# Designing a minibinder against a gammaproteobacterial DNA/RNA non-specific endonuclease

Target endonuclease: MYDVTVAHDGQPVVYSYETDHLGRVVRVQGSLALSIAETPKERDKNHRNPRTQRKYGGPVKEYDGGHLIATLFQGPAEKVNLVPQLAEQNRHGKWRRMEEKWAQHLKVDDRVDVDVFIIYNDTSETPSKFKTAYRVNDGKLIKQDFKNK

Starting binder: MKKTLKSFAKKAGLSEKDLLKLMKYYIKKERKTDEAFKELKKLVMKKYGFTKDEFYEMYKYIEDEYFPEYQL

Predicted starting complex, target first:
Amino acid sequence: MYDVTVAHDGQPVVYSYETDHLGRVVRVQGSLALSIAETPKERDKNHRNPRTQRKYGGPVKEYDGGHLIATLFQGPAEKVNLVPQLAEQNRHGKWRRMEEKWAQHLKVDDRVDVDVFIIYNDTSETPSKFKTAYRVNDGKLIKQDFKNK
Amino acid sequence: MKKTLKSFAKKAGLSEKDLLKLMKYYIKKERKTDEAFKELKKLVMKKYGFTKDEFYEMYKYIEDEYFPEYQL
């Protein structure tokens, strides 16, 4: 439904979000750019939403308030960028390893374009699945699915 | 349970230092293999008697407070 702009180095980084009729995020897309902050603490100042993250990580302890676009990639603090995400996956699993691969590409000036679909099987705010696609430069589209329930 | 290193260590029957050593080992191993998290969860729940909720409360607290370098 709307774009979120983060401006660094004189050029904005724009992430585009779509929401469903319940106001839940169903898609995010954009070209990734690394945060210029050197540490996670510095990134947290502009990219955390502690109220929403506590809400999503509180009721069912195995979930975090996970960023769809991580703070390392300048993911905005806005609610639309946050979903309940399995802590195992968010912190150390396949999702985390995909993000580390993206960061490695960006460090050598590769372009990384992402397109993430958020799938729900009920009316709650907790997604059932993520369907991700990304492309490095003009290469093949790489798709990967993640269960969240 | 109170979300402190002291309370988690007391429940586990470990010193605070030994609990942090255990958690650091698995948090680092998890970056290399998916099985490490499952091993840690099984160990903490079965050997140290944590419920599932207590395990996740401890795991998230310790990573967030003592190992923030793993956050993206």
């Amino acid at each position: 439904m709307y774009d979120v702009t983060v401006a660094h180095d004189g050029q904005p980084v724009v992430y585009s979000y779509e929401t469903d009729h319940l106001g839940r995020v169903v898609r995010v897309q954009g070209s990734l750019a690394l945060s210029i902050a050197e540490t996670p603490k510095e990134r947290d100042k502009n990219h955390r939403n502690p109220r929403t993250q506590r809400k999503y990580g509180g009721p069912v302890k195995e979930y975090d308030g996970g960023h769809l676009i991580a703070t390392l990639f300048q993911g905005p603090a806005e609610k639309v960028n946050l979903v309940p995400q399995l802590a195992e996956q968010n912190r150390h699993g396949k999702w985390r390893r995909m993000e580390e691969k993206w960061a490695q590409h960006l460090k050598v000036d590769d372009r990384v374009d992402v397109d993430v679909f958020i799938i729900y099987n009920d009316t709650s705010e907790t997604p059932s699945k993520f369907k991700t696609a990304y492309r490095v430069n003009d290469g093949k589209l790489i798709k990967q699915d993640f269960k969240n329930k | 349970m109170k979300k402190t290193l002291k309370s988690f260590a007391k429940k586990a029957g470990l010193s605070e230092k030994d609990l942090l050593k255990l958690m650091k080992y698995y948090i680092k191993k998890e970056r290399k293999t998916d099985e490490a998290f499952k091993e840690l969860k099984k160990l903490v729940m079965k050997k140290y008697g944590f419920t599932k909720d207590e395990f996740y409360e401890m795991y998230k607290y310790i990573e967030d407070e003592y190992f923030p370098e793993y956050q993206l």

Nothing was measured in a lab, so every structure and outcome here is a computed prediction.

## Trial 1: Leu72→Ile

The binder's C-terminal Leu72 lay against target Leu72, Arg96 and Glu99. Relative to the template, the best design so far, Leu72→Ile was predicted to make an equivalent binder. Isoleucine kept that packing and added backbone hydrogen bonds to target Thr71 and Leu72. Either branched hydrocarbon apparently suited the site, and the template stayed.

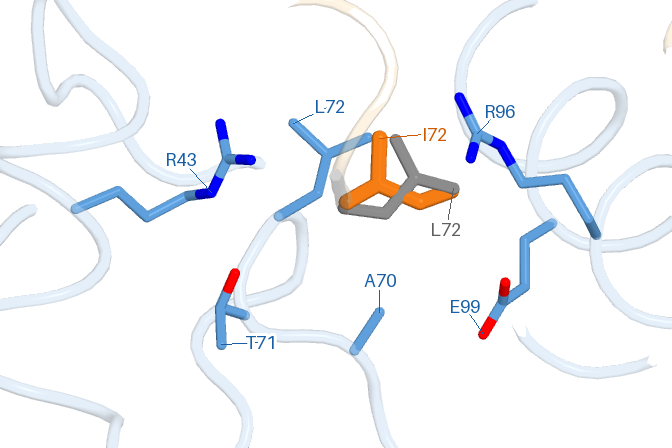
Leu72→Ile near target Thr71, Leu72, Arg96 and Glu99, with the old side chain gray, the new one orange and target residues blue. Throughout, dashed lines are the polar contacts of just the one model drawn; only those that persist from model to model count as bonds in the text.

## Trial 2: Tyr59→Lys + Glu63→Ile

In the binder's fourth helix, Tyr59 and Glu63 both touched target Arg91 and hydrogen-bonded to His92, with Glu63 also salt-bridging the arginine. Benchmarked against the template, the variant ranked lower for predicted binding and had no reliable placement. Losing an acid and adding a base beside Arg91 could each have hurt.

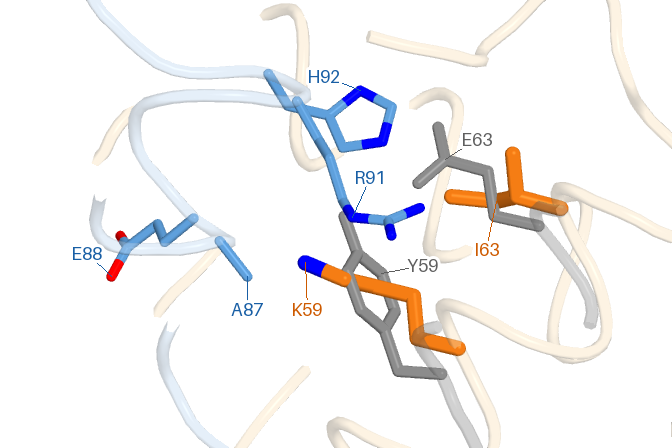
Tyr59→Lys + Glu63→Ile, overlaid on the template's pose, near target Arg91 and His92.

## Trial 3: Lys60→Trp

Binder Lys60, in the same helix, hydrogen-bonded to the target backbone at Gly57, Lys61 and Tyr63, salt-bridged target Asp64 and leaned on Arg91. Lys60→Trp yielded a binder expected to grip less firmly than the template. Its position was uncertain, but a bulky, neutral indole probably could not replace an ammonium group serving several oxygens at once.

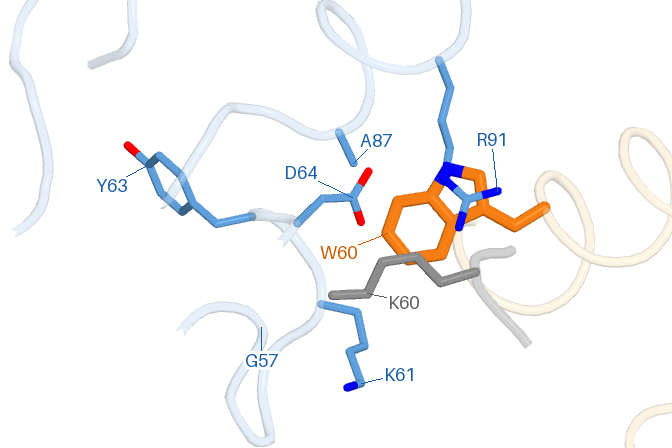
Lys60→Trp among target Gly57, Lys61, Tyr63, Asp64 and Arg91.

## Trial 4: Glu57→Asp

Glu57, also on the fourth helix, rested against target Lys61 and formed a salt bridge with it. The change left the modelled binder about as good as the template, which was retained. The shorter acid evidently still reached Lys61. Around target His92, binder Phe37 gained contact, while Glu30 and Tyr59 lost their hydrogen bonds.

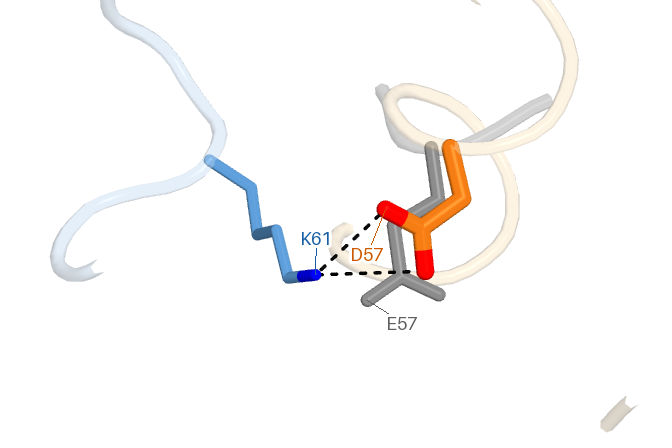
Glu57→Asp beside target Lys61.

## Trial 5: Tyr59→Thr + Lys60→Asp

Binder Tyr59 covered target Arg91 and His92, while Lys60 bonded to the target's backbone and Asp64. The variant ranked below the template for predicted binding, with no dependable pose. Facing carbonyls and a carboxylate with another acid seemed unfavorable, although the lost aromatic ring may also have mattered.

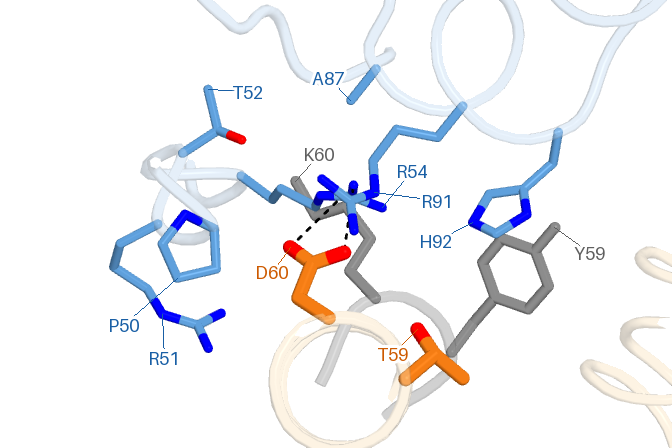
Tyr59→Thr + Lys60→Asp with target Arg54, Arg91 and His92.

## Trial 6: Lys52→Asp + Lys60→Asp

These fourth-helix lysines paired with target Glu62 and Asp64, respectively. Replacing both gave a weaker computed grip than the template's. No clear docking emerged, plausibly because two attractive charge pairs had become repulsive.

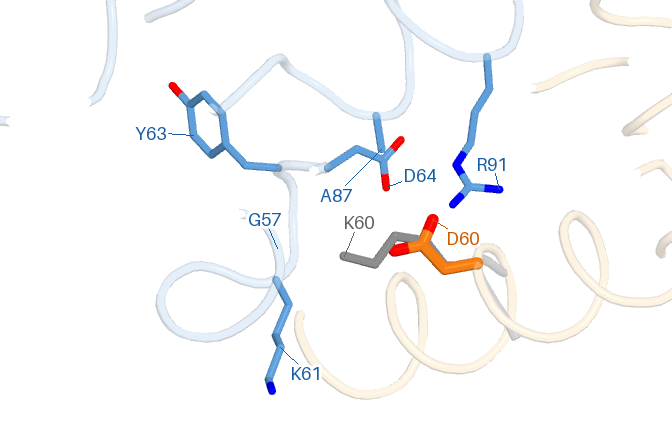
Lys60→Asp, overlaid on the template's pose, near target Tyr63, Asp64 and Arg91.

## Trial 7: Phe37→Leu + Lys60→Glu

Phe37, in the binder's third helix, sat against target Glu88, and Lys60 paired with target Asp64. Together the changes made a poorer predicted binder than the template, with an unsettled pose. Glutamate reaches farther than aspartate but presumably posed the same charge problem. Leucine's share could not be separated.

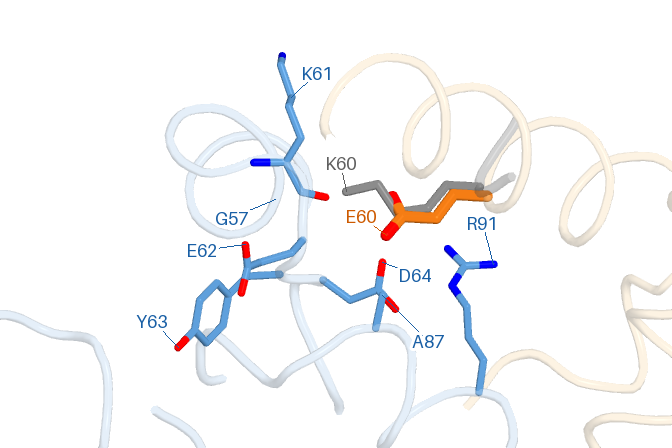
Lys60→Glu, overlaid on the template's pose, near target Lys61, Tyr63 and Asp64.

## Trial 8: Leu72→Glu

The binder's terminal leucine nestled against target Leu72, Arg96 and Glu99. Against the template, the glutamate variant ranked lower for computed binding and could not be placed with confidence. Despite the nearby arginine, a carboxylate probably suited neither the hydrophobic contact nor the neighboring Glu99.

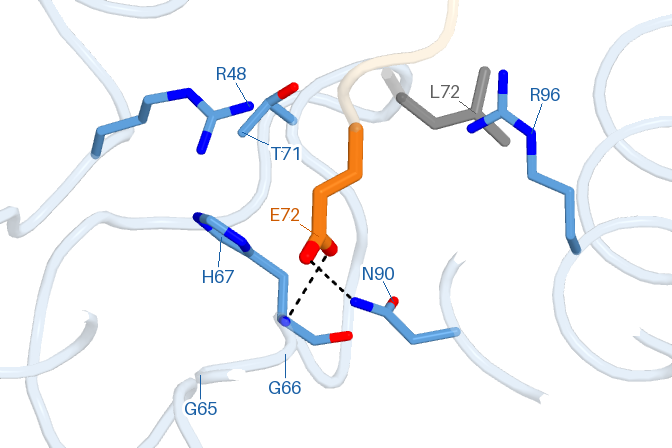
Leu72→Glu with target Arg48, His67, Thr71 and Arg96.

## Trial 9: Phe37→Tyr + Leu72→Gln

Binder Phe37 touched target Glu88, and binder Leu72 touched target Leu72, Arg96 and Glu99. The resulting design was expected to hold less firmly than the template, and its placement was doubtful. Even an uncharged polar residue may be unwelcome at position 72, but the added hydroxyl at 37 confounded that reading.

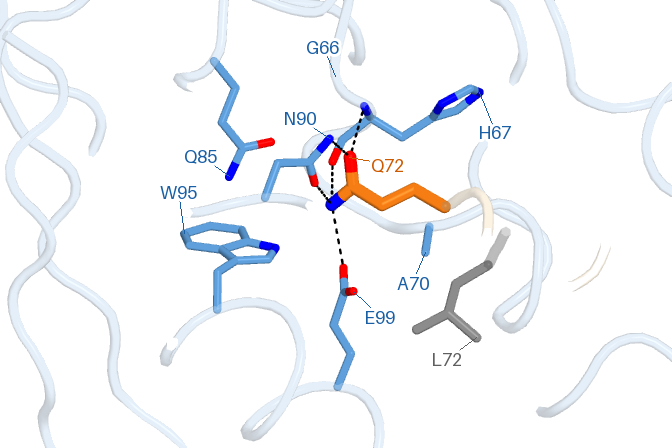
Leu72→Gln with target His67, Ala70, Trp95 and Glu99.

## Trial 10: Tyr56→Ala + Glu57→Ser

Fourth-helix Tyr56 lay across target Lys61 and Glu62, and Glu57 salt-bridged Lys61. The pair of changes made a poorer binder than the template in the prediction. No convincing pose remained, perhaps because the two small side chains offered Lys61 neither a broad surface nor a countercharge.

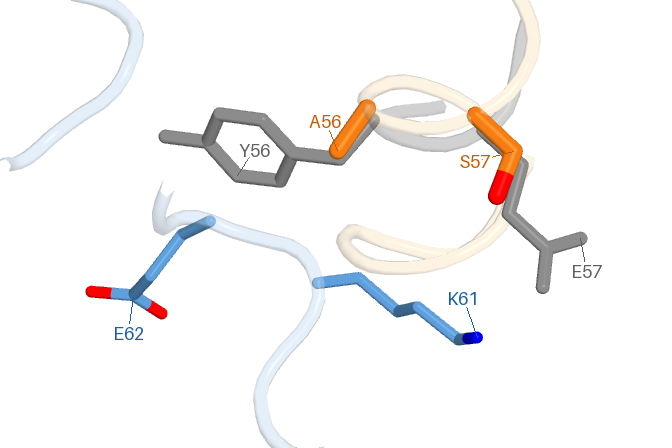
Tyr56→Ala + Glu57→Ser, overlaid on the template's pose, beside target Lys61 and Glu62.

## Trial 11: Glu63→Asp

Binder Glu63 lay along target Arg91, salt-bridged it and hydrogen-bonded to His92. The aspartate variant ranked far above the template for predicted binding and replaced it.

Asp63 kept both polar interactions but packed against His92 instead of Arg91. Binder Arg31 gained a hydrogen bond to that histidine and Tyr70 settled against it, while Glu30 and Tyr59 gave up their hydrogen bonds to it. Glu30's backbone bonded to target Arg97. One methylene fewer seemed to let the binder fit more closely around His92.

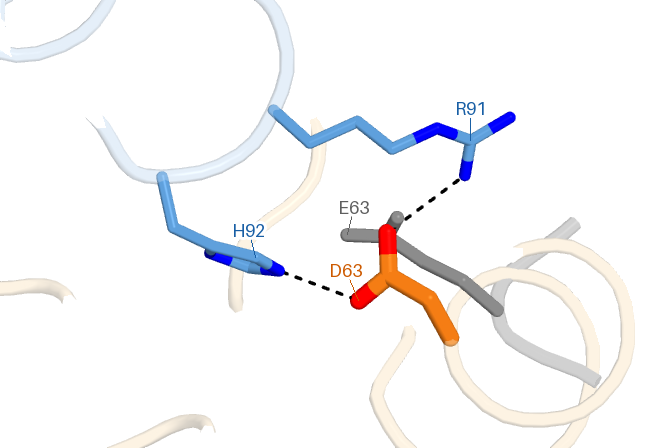
Glu63→Asp beside target Arg91 and His92.

## Trial 12: Phe37→Asn + Lys60→Asp

In the new template, Phe37 still met target Glu88, and Lys60 held target Asp64 and the backbone of Lys61 and Tyr63. Changing both gave a far weaker expected grip and no trustworthy pose. The charge reversal was again a likely contributor, possibly compounded by the missing phenyl ring.

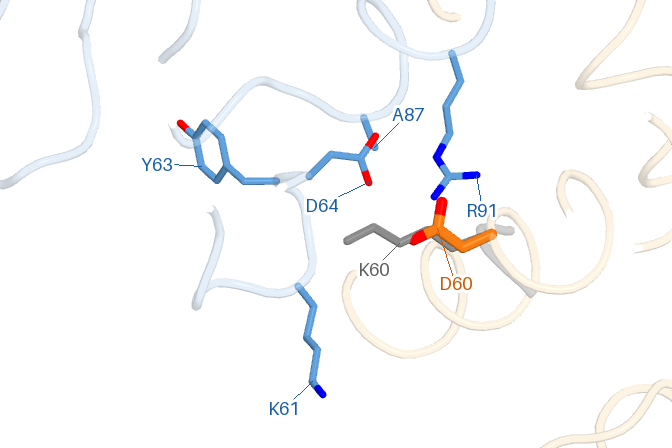
Lys60→Asp, overlaid on the template's pose, near target Lys61, Tyr63 and Asp64.

## Trial 13: Glu30→Met + Leu72→Ile

Glu30, in the binder's second helix, touched target His92 and bonded through its backbone to Arg97. Binder Leu72 touched target Arg96 and Glu99, with a backbone bond to Arg43. The changes made a better predicted binder than the template, and both were carried forward.

Met30 preserved the glutamate's contacts, perhaps giving His92 a better, nonpolar surface. Ile72 lost the Arg43 bond but added packing with target Leu72. Isoleucine alone had been neutral on an earlier template, which pointed toward methionine without proving it.

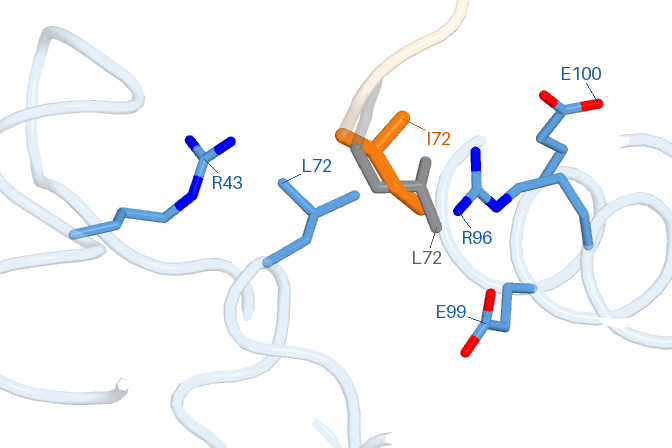
Leu72→Ile near target Arg43, Leu72, Arg96 and Glu99.

## Trial 14: Glu57→Arg + Asp63→Leu

Binder Glu57 now had no consistent partner, whereas Asp63 engaged target Arg91 and His92. This variant ranked far below the template for modelled binding. Arg57 reached target Val60, but Leu63 only grazed Arg91 and His92. Binder Ile27 and Arg31 lost their hold on the histidine, though Tyr59 regained its own. Removing the acid was a plausible cause, as was adding a positive charge near target Lys61.

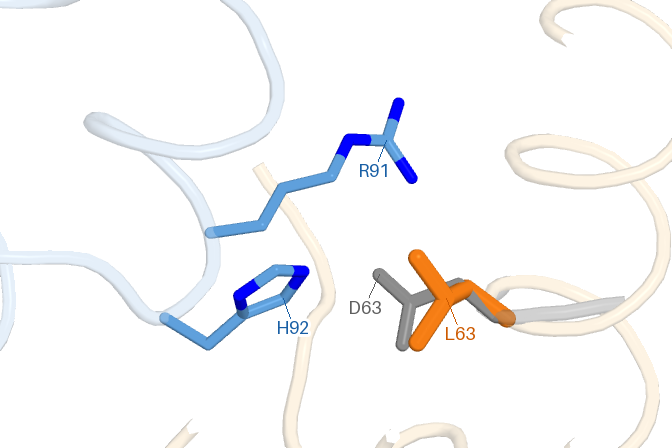
Asp63→Leu beside target Arg91 and His92.

## Trial 15: Phe37→Tyr + Asp63→Glu

Binder Phe37 contacted target Glu88, and Asp63 bridged Arg91 and His92. The variant was computed to grip far less firmly than the template. Both new side chains kept those contacts, yet binder Ile27 and Tyr70 left His92, and Met30 lost its bond to target Arg97. Backbone bonds gained elsewhere evidently did not compensate. This fitted the earlier preference for the shorter acid, although tyrosine could have contributed.

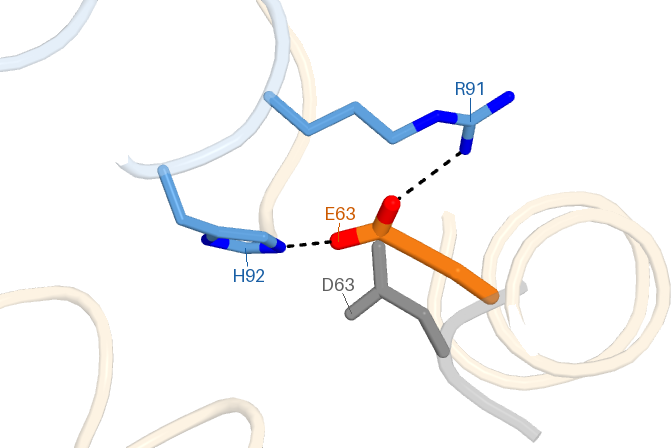
Asp63→Glu beside target Arg91 and His92.

## Trial 16: Phe37→Tyr + Lys52→Pro

Binder Phe37 rested on target Glu88, while Lys52 only brushed Glu62. The changes made a far poorer predicted binder than the template, with no well-defined pose. So marginal a contact hardly explained the loss. Proline may have disturbed the fourth helix, or tyrosine may have fitted badly.

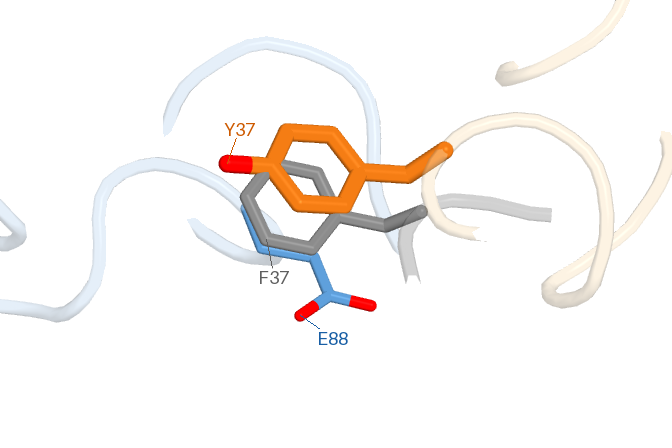
Phe37→Tyr beside target Glu88.

## Trial 17: Asp63→Glu + Asp64→Val

Both binder aspartates salt-bridged target Arg91, and Asp63 also held His92. The variant ranked far lower than the template for expected binding, and its docking was unreliable. Lengthening one acid while removing the other probably undermined their joint hold on the arginine, and valine is also a poor helix former.

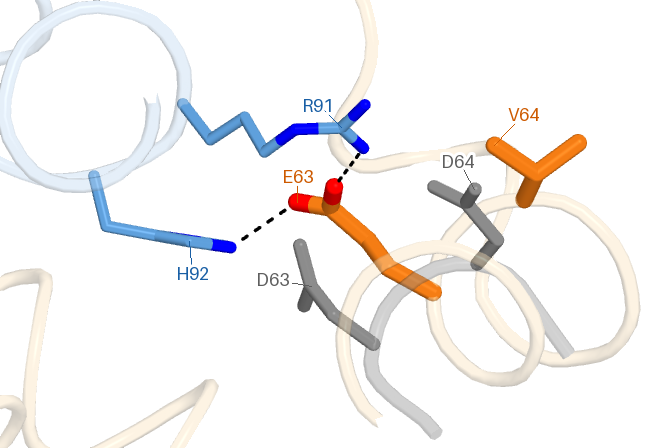
Asp63→Glu + Asp64→Val near target Arg91 and His92.

## Trial 18: Glu57→Asp + Glu65→Lys

Neither of these fourth-helix glutamates contacted the target consistently. Changing them yielded a binder predicted to grip more firmly than the template, and both changes were kept. Asp57 restored the packing and salt bridge with target Lys61, while Lys65 found no steady partner. The recovered ion pair may have helped, but Asp57 alone had earlier been neutral, so an indirect effect of Lys65 remained possible.

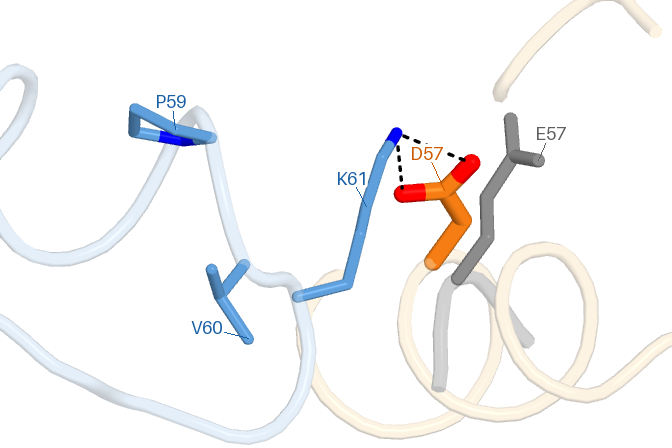
Glu57→Asp near target Pro59, Val60 and Lys61.

## The final design

The best design carried Glu30→Met + Glu57→Asp + Glu63→Asp + Glu65→Lys + Leu72→Ile. It ranked far above the start for predicted binding, with a confidently modelled interface.

Final binder: MKKTLKSFAKKAGLSEKDLLKLMKYYIKKMRKTDEAFKELKKLVMKKYGFTKDEFYDMYKYIDDKYFPEYQI

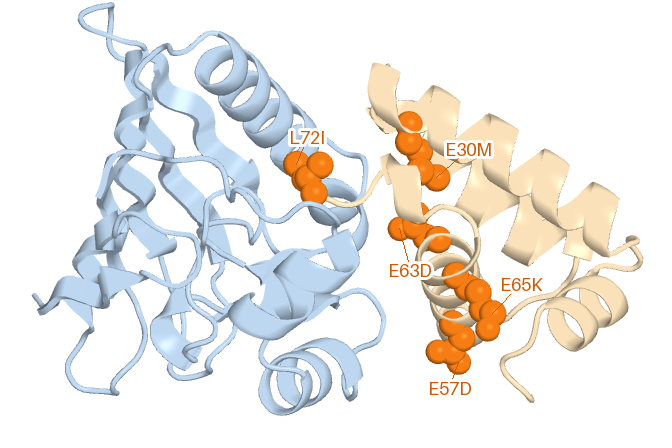
The final complex, with the target pale blue, the binder pale orange and side chains that differ from the start as orange spheres.

## What this target wants

The predictions favored a fourth helix with complementary charges: a short acid at binder position 63 for target Arg91 and His92, another acid at 64 for Arg91, and lysine at 60 for target Asp64 and the nearby backbone. Aspartate over glutamate at 63 was the clearest single gain. Binder Tyr56 and an acid at 57 accommodated target Lys61.

Around this core, binder Ile27, Met30 and Tyr70 enclosed target His92, Phe37 met target Glu88, and a branched hydrophobic residue at 72 suited target Leu72, Arg96 and Glu99. Binder Arg31, Asp34, Lys38 and Lys52 added salt bridges that were never tested individually.

The predictions argued against tryptophan or acids at 60, hydrophobic residues at 63, and glutamate or perhaps glutamine at 72. Replacing Phe37, Tyr56, Tyr59 or the binder's Asp64, or putting proline at 52, also accompanied losses, but always alongside another change, so those cautions were less certain.